# Substitutions in a minibinder against Aeromonas thioredoxin

The target was thioredoxin from Aeromonas: MSNIIKATSAEHCKEQMKSGIVILDFYADWCGPCKILSPVLEQISEEYLDKVRVIKVDVDNDELKPLVTAHRVRGIPTLVFLKDGEVVSTVNGITSKQNIIDKFENL

The starting minibinder was: DLSEEALKDLAKKILVYLAMEDDEFVNIVSENASNYEALFSKLYEYEKTDGFQEILDKFGVPEDDREKVAELIIDLIKEMFSQ

Folding the sequences together gives this model.
């Protein structure tokens, strides 16, 4: 069972990203690489259940547009890595499972 | 003799493995995500490589089923890009 959170509003997402280690996944349903990445994030969420929280941010959801703007997302997928509410790195485009793990494992 | 449904399930497992573990596959998708024709041209060439055949060996894909499994993997990716 994975612990992936689908953001419902900018406020919901901000509450969930305030603390701990968080990956924001900016995606859309029309995005092929996003669909390839999705099961990778699910497996990471399961493997690191107590270490990392994955929050999926649908860029086509009007309630989430402030997050897209705030993080200056220009293309998808975009993965934003946070520690205790602070952005520590960003990955633009699809990437490997190991590269994702490398971004958060030692935070 | 694997059923069509079993081959589809196997293709799905292999696709997840490629996305997770195969840097060459990930690089092809990453570099060509906005060019459908280039993407699939490169994926067809990738599926001819010894590296891809070794992955099919890893999953125990019978020789007679390999072309079908490779085709099913491409079909899955086309479905993902067809929105």
């Amino acid at each position: 069972m994975s612990n992936i959170i689908k953001a419902t509003s900018a406020e919901h997402c901000k509450e969930q990203m305030k603390s701990g280690i968080v990956i924001l996944d900016f995606y859309a349903d029309w995005c092929g690489p996003c669909k390839i990445l999705s099961p990778v994030l699910e497996q990471i969420s399961e493997e690191y259940l107590d270490k990392v929280r994955v929050i999926k941010v649908d860029v086509d959801n009007d309630e989430l547009k402030p997050l897209v703007t705030a993080h200056r997302v220009r293309g998808i997928p975009t993965l934003v890595f946070l520690k205790d509410g602070e952005v520590v790195s960003t990955v633009n485009g699809i990437t490997s499972k190991q590269n994702i793990i490398d971004k958060f494992e030692n935070l | 003799d694997l059923s069509e449904e079993a081959l589809k399930d196997l293709a799905k497992k292999i696709l997840v493995y490629l996305a997770m573990e195969d840097d060459e596959f990930v690089n092809i998708v990453s570099e060509n995500a906005s060019n459908y024709e280039a993407l699939f041209s490169k994926l067809y060439e990738y599926e001819k490589t010894d590296g891809f055949q070794e992955i099919l060996d890893k999953f125990g894909v019978p020789e007679d089923d390999r072309e079908k499994v490779a085709e099913l993997i491409i079909d899955l990716i086309k479905e993902m890009f067809s929105q």

All structures and binding effects described here were computed from predicted models of the interface, and none was measured.

## Helices 1 and 2 of the binder

The first mutant carried V29F in helix 2 of the binder, where valine packed against the target's P33, I36 and I94. It was predicted to bind more weakly than its parent, the best design so far and at this point the starting sequence. The mutant could not be placed reliably on the target. A phenyl ring was probably too large for the space among these hydrophobic residues.

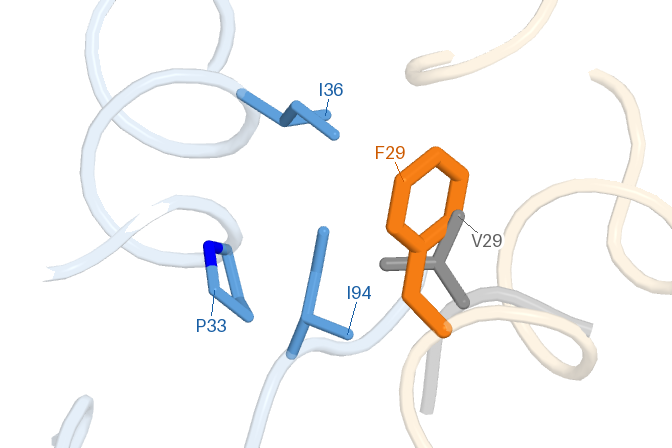
V29F overlaid on the parent's pose near target P33, I36 and I94, with the old side chain gray, the new one orange and the target's residues blue. Each close-up shows one of several predicted models, with close polar atoms joined by dashes; a bond that most other predictions lack is treated as absent in the text.

M20R replaced a helix 1 methionine that lay against V40, Q43 and K97 of the target. The calculation disfavored it and gave no dependable binding arrangement. Arginine may have been a poor match because it brought a long, positively charged side chain close to a hydrophobic valine and a positive lysine.

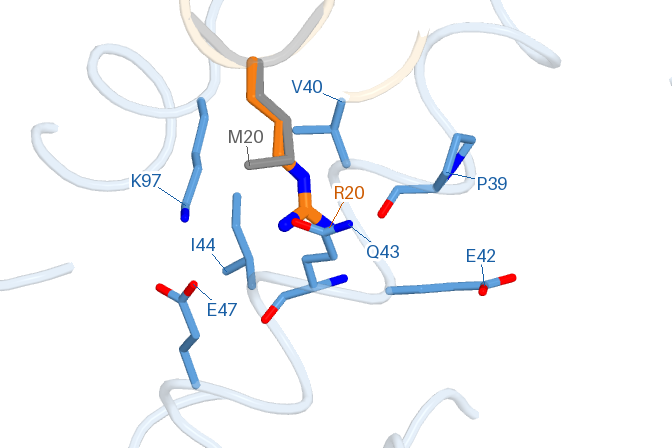
M20R overlaid on the parent's pose, with target residues including V40, Q43 and K97.

In helix 2, D23M changed an aspartate that only grazed the target's S96. This mutant came out behind in the prediction, with its position on the target uncertain. So light a contact did not explain the loss, although aspartate near the start of a helix can help stabilize a binder's own fold.

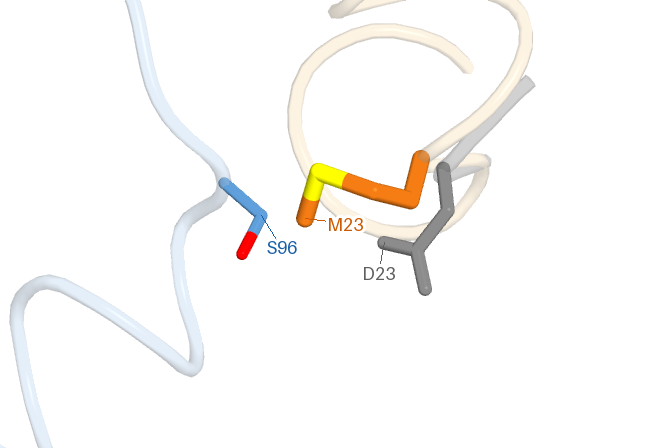
D23M overlaid on the parent's pose beside target S96.

## The surface around target P33 and K97

The ring of F81, in helix 5 of the binder, rested on the target's G32 and P33. Replacing it in F81I was predicted to be highly damaging, and no convincing complex emerged. Glycine and proline offer a shallow surface that suits a flat aromatic ring, and a shorter, branched isoleucine probably could not cover it.

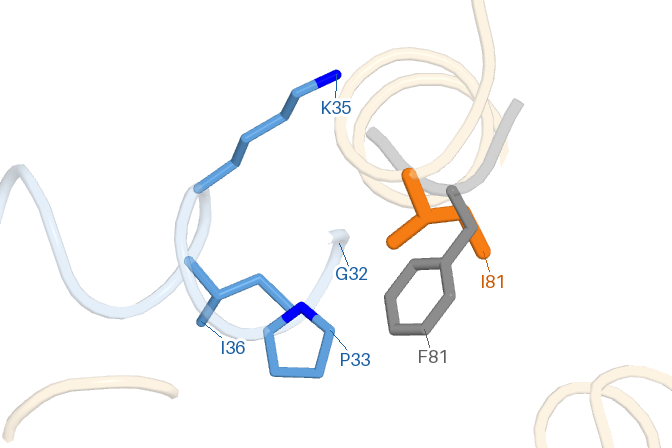
F81I overlaid on the parent's pose near target G32, P33, K35 and I36.

A33G removed the methyl group from a binder loop residue that also touched the target's P33. The mutant was predicted to bind worse, and its placement was unreliable. Glycine may have both given up a small hydrophobic contact and made the loop more flexible.

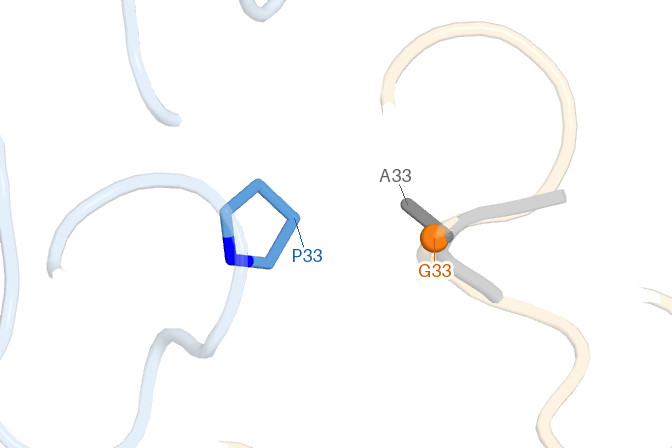
A33G beside target P33.

With F81M, the ring over the target's G32 and P33 became a flexible, unbranched side chain. The calculation strongly disfavored this mutant and left its binding mode unresolved. Methionine, like isoleucine, is hydrophobic, so the two results suggested that this site depended on the ring's shape as well as its nonpolar character.

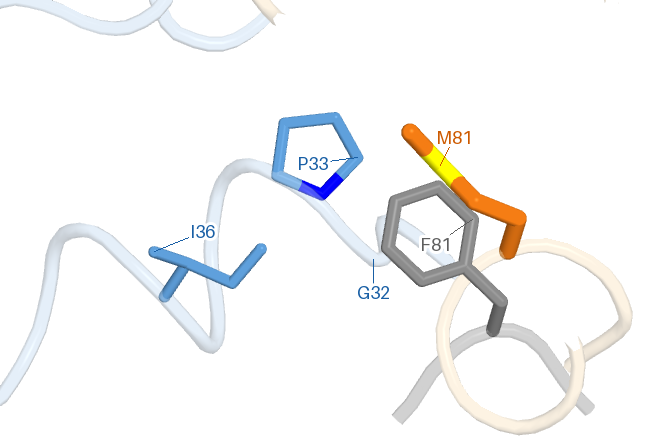
F81M with target G32, P33 and I36.

E21L altered a glutamate in helix 1 that had only marginal contact with the target's K97. Predicted binding was much weaker, and the mutant had no well-defined position on the target. The glutamate's slight contact did not account for an effect of this size.

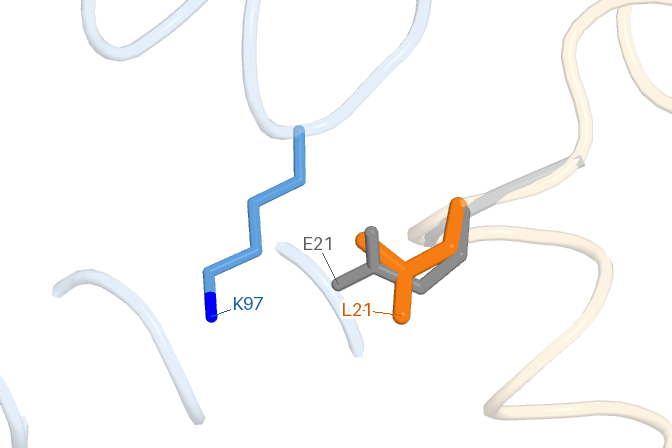
E21L overlaid on the parent's pose beside target K97.

A33I put a larger, branched side chain in place of the loop alanine that met the target's P33. It came out far behind in the prediction, again without a trustworthy complex. Isoleucine probably crowded the proline or strained the loop. Taken with the glycine result, this suggested that a methyl group was about the size the site could use.

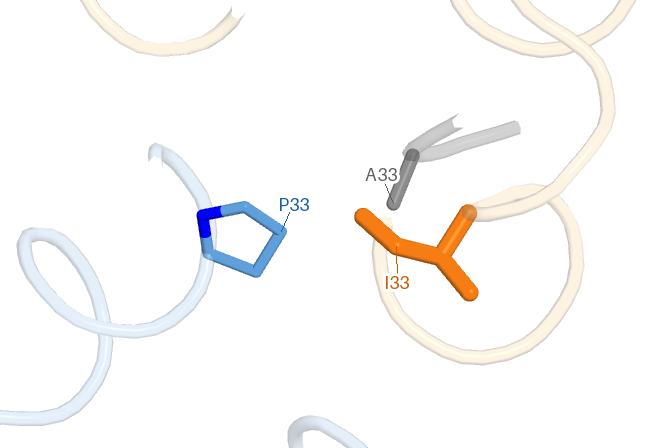
A33I beside target P33.

## The target's 93–96 loop and nearby contacts

V26I added a carbon to a helix 2 residue that packed against the target's T95. This mutant was predicted to bind more tightly and became the new parent. I26 kept the contact with T95 and reached S96, while the backbone of binder M20 gained a hydrogen bond to the backbone of target K97. Isoleucine likely filled a little more space along the loop while preserving valine's branched shape.

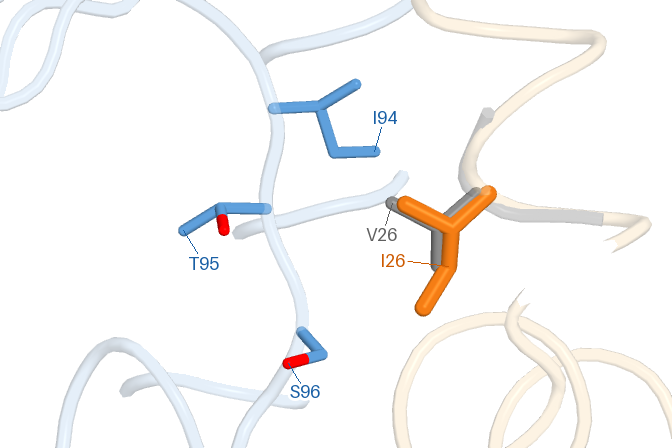
V26I with target I94, T95 and S96.

In this parent, the binder's F81 touched I36 of the target as well as G32 and P33. F81Y, which added a hydroxyl to the ring, was disfavored by the calculation. Tyrosine still covered G32 and P33 but lost I36, and the binder's A33 lost its contact with P33. The ring seemed to preserve the binding mode, but the hydroxyl may have shifted it enough to loosen nearby packing.

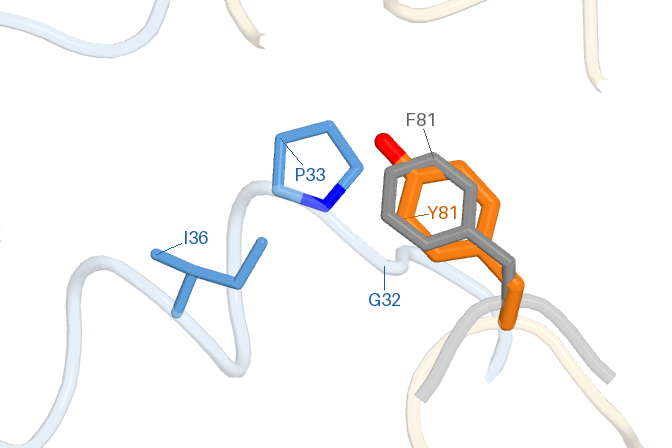
F81Y with target G32, P33 and I36.

E21Q exchanged the binder glutamate at the edge of target K97 for a neutral amide of similar size. The mutant was predicted to bind much worse. Glutamine brushed K97 just as glutamate had, so the contacts again offered no explanation. Both replacements had removed a negative charge, but that alone did not establish the cause.

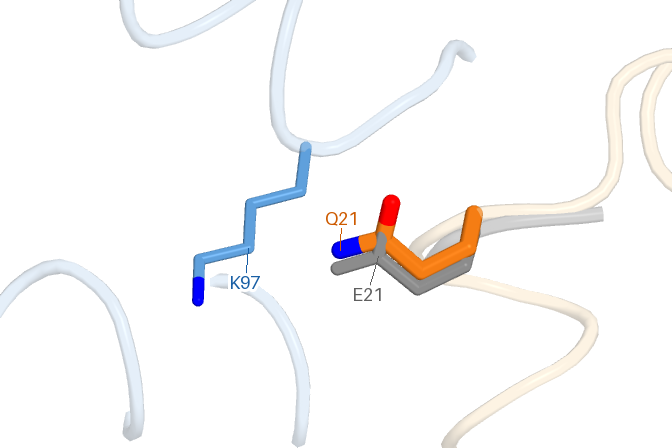
E21Q beside target K97.

S30N lengthened a polar side chain in helix 2 that had scarcely reached the target's I94. The calculation strongly favored it, and it joined V26I in the parent. N30 packed against G93 and I94 and formed a hydrogen bond to the I94 backbone, and the binder's F25 came into contact with target I36. Loops often leave backbone groups available for hydrogen bonding, and asparagine apparently had the reach to use one that serine had missed.

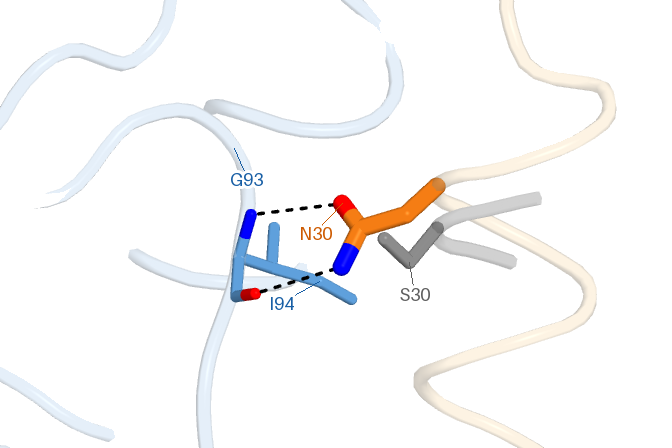
S30N with target G93 and I94.

## Helix 1 along target I36 and V40

M20A shortened the binder methionine that touched the target's V40, Q43 and K97 and shared a backbone hydrogen bond with K97. The substitution was predicted to be advantageous and was carried forward with V26I and S30N. Alanine gave up Q43 but retained the V40 and K97 contacts and the hydrogen bond, and neighboring A19 now packed against target I36. Removing bulk probably let helix 1 settle closer, which would also fit the earlier result with arginine.

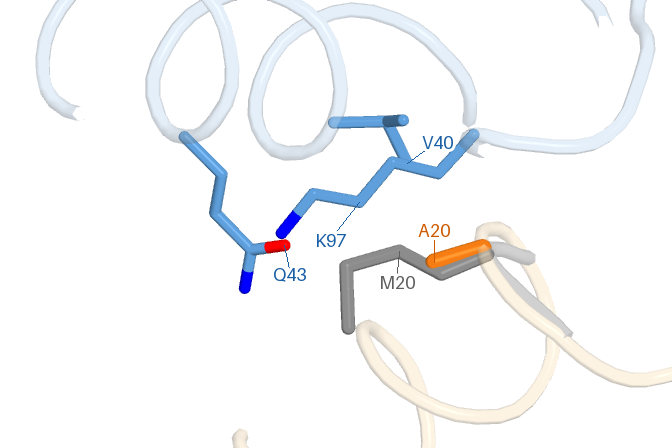
M20A with target V40, Q43 and K97.

A19M then enlarged the binder alanine that had just come to rest on the target's I36. Binding was predicted to be far weaker, and no reliable arrangement of the two proteins was found. If helix 1 lay as close to the target as alanine's contact suggested, methionine would have had little room.

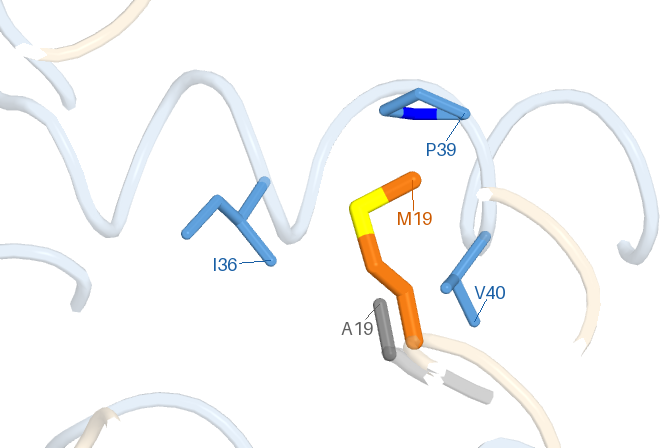
A19M with target I36, P39 and V40.

## Helix 5, helix 1 and the binder's tail

I77L moved the branch point of a helix 5 side chain that made only glancing contact with the target's I36. It was predicted to be tolerated, with no clear gain, and the parent kept isoleucine. Leucine did pack against I36, but that residue was already well covered by the binder, so further contact may have added little.

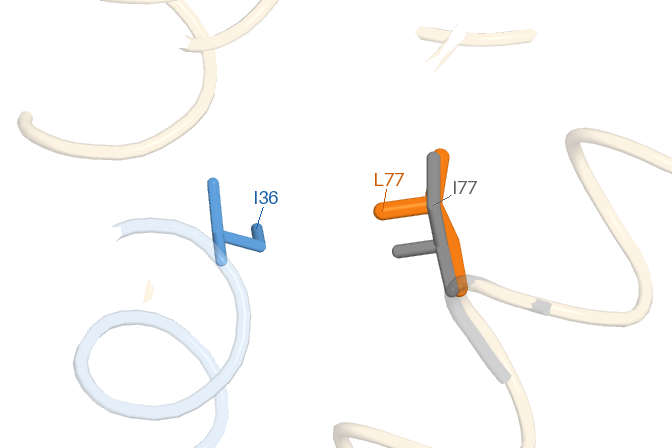
I77L beside target I36.

In helix 1, V16I extended the valine lying against the target's P39. The mutant came out about level in the prediction and was not retained. Isoleucine touched the same proline and found no new partner. The extra carbon that had helped at binder position 26 apparently had no useful space to fill here.

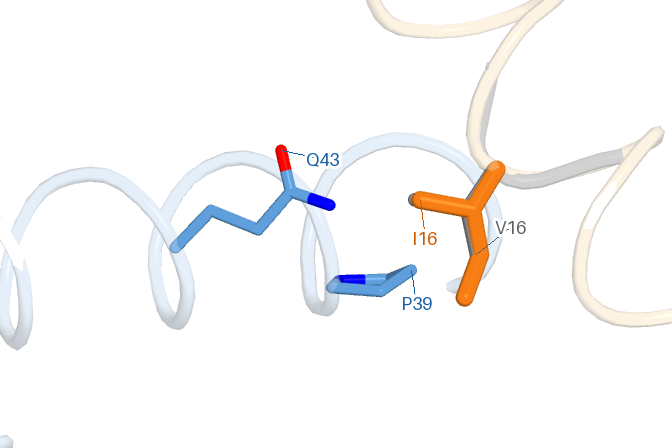
V16I with target P39 and Q43.

Q83Y placed an aromatic ring at the binder's C-terminus, where glutamine packed against the target's W30. The calculation showed no real preference, so glutamine stayed. Tyrosine also lay against W30. Although aromatic rings often pair well, a residue at the end of a chain may be too mobile to gain much from doing so.

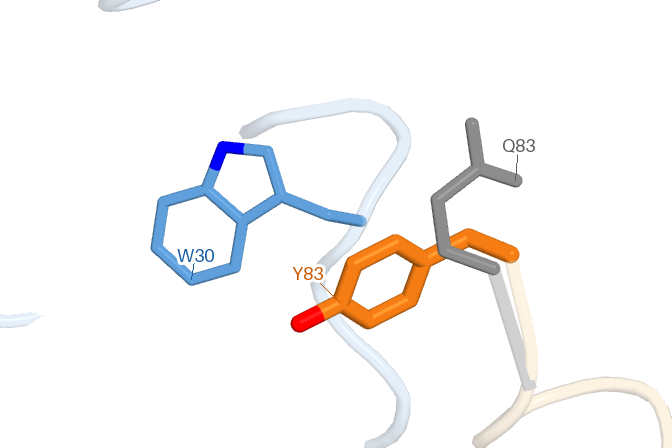
Q83Y beside target W30.

E21R reversed the charge of the binder glutamate that skimmed the target's K97. The mutant was predicted to bind about as well as the parent, which remained unchanged. Arginine made no consistent contact with the target. This argued against a simple need for negative charge at position 21. However, leucine and glutamine had been tried in earlier parents, before S30N and M20A, so the comparison was indirect and their large effects remained unexplained.

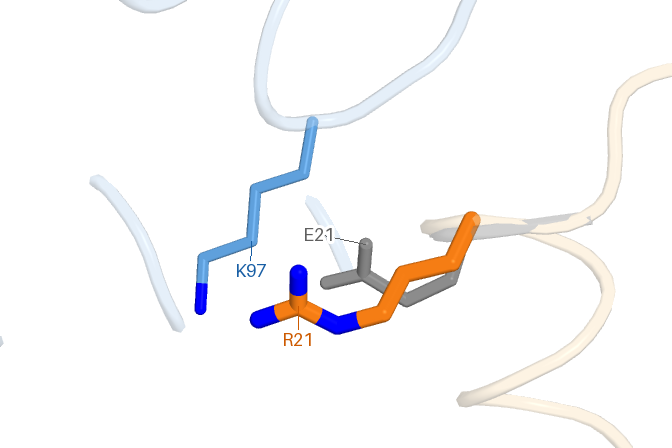
E21R with target K97.

A20Q restored a longer side chain where the binder's alanine touched target V40 and K97 and hydrogen-bonded to K97 through its backbone. It came out behind in the prediction, and alanine was kept. Glutamine preserved those interactions and added a hydrogen bond to the target's Q43, but binder A19 lost its packing against I36. As with methionine, the longer side chain probably held helix 1 slightly away, and the new hydrogen bond did not appear to repay that cost.

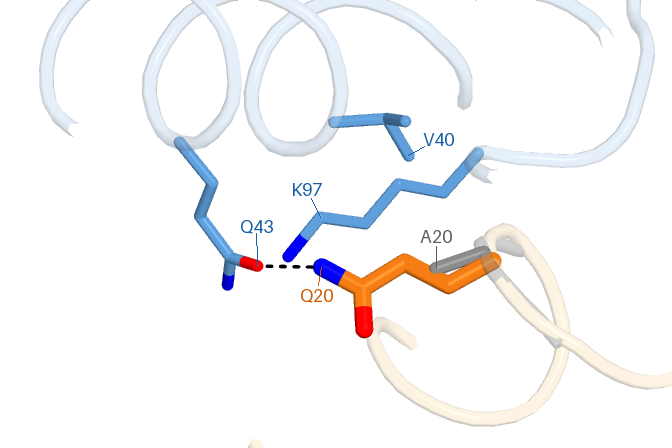
A20Q with target V40, Q43 and K97.

## The interface as a whole

The best design combined M20A, V26I and S30N. It had a confidently modelled interface and was predicted to bind far better than the starting minibinder.

Its sequence was: DLSEEALKDLAKKILVYLAAEDDEFINIVNENASNYEALFSKLYEYEKTDGFQEILDKFGVPEDDREKVAELIIDLIKEMFSQ

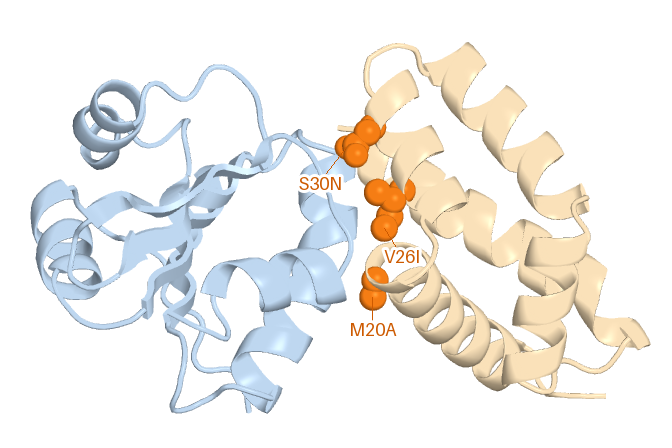
The whole final complex, with the target pale blue, the binder pale orange and the side chains that differ from the start shown as orange spheres.

The predictions favored a binder that fitted closely over the target's hydrophobic P33, I36 and I94. Binder V29 touched each of these, with F25 also resting on I36, and M80 packed against K35 and I36 while making a backbone hydrogen bond to K35. Over G32 and P33, position 81 did best with phenylalanine. Tyrosine was disfavored there, and the nonaromatic replacements much more so.

Along the target's 93–96 loop, the calculation favored isoleucine at binder position 26, lying across I94, T95 and S96, and asparagine at position 30, hydrogen-bonded to the I94 backbone. That asparagine gave the largest predicted gain.

Elsewhere the predictions favored small side chains, with alanine at binder position 19 against target I36, at position 20 against V40 and K97, and at position 33 against P33. They argued against adding bulk at these sites or at position 29, and against glycine at position 33. Positions 16, 77 and 83 tolerated the substitutions tried without clear benefit. Light contact did not guarantee such freedom, since D23M, E21L and E21Q were all predicted to be damaging in the parents where they were tried.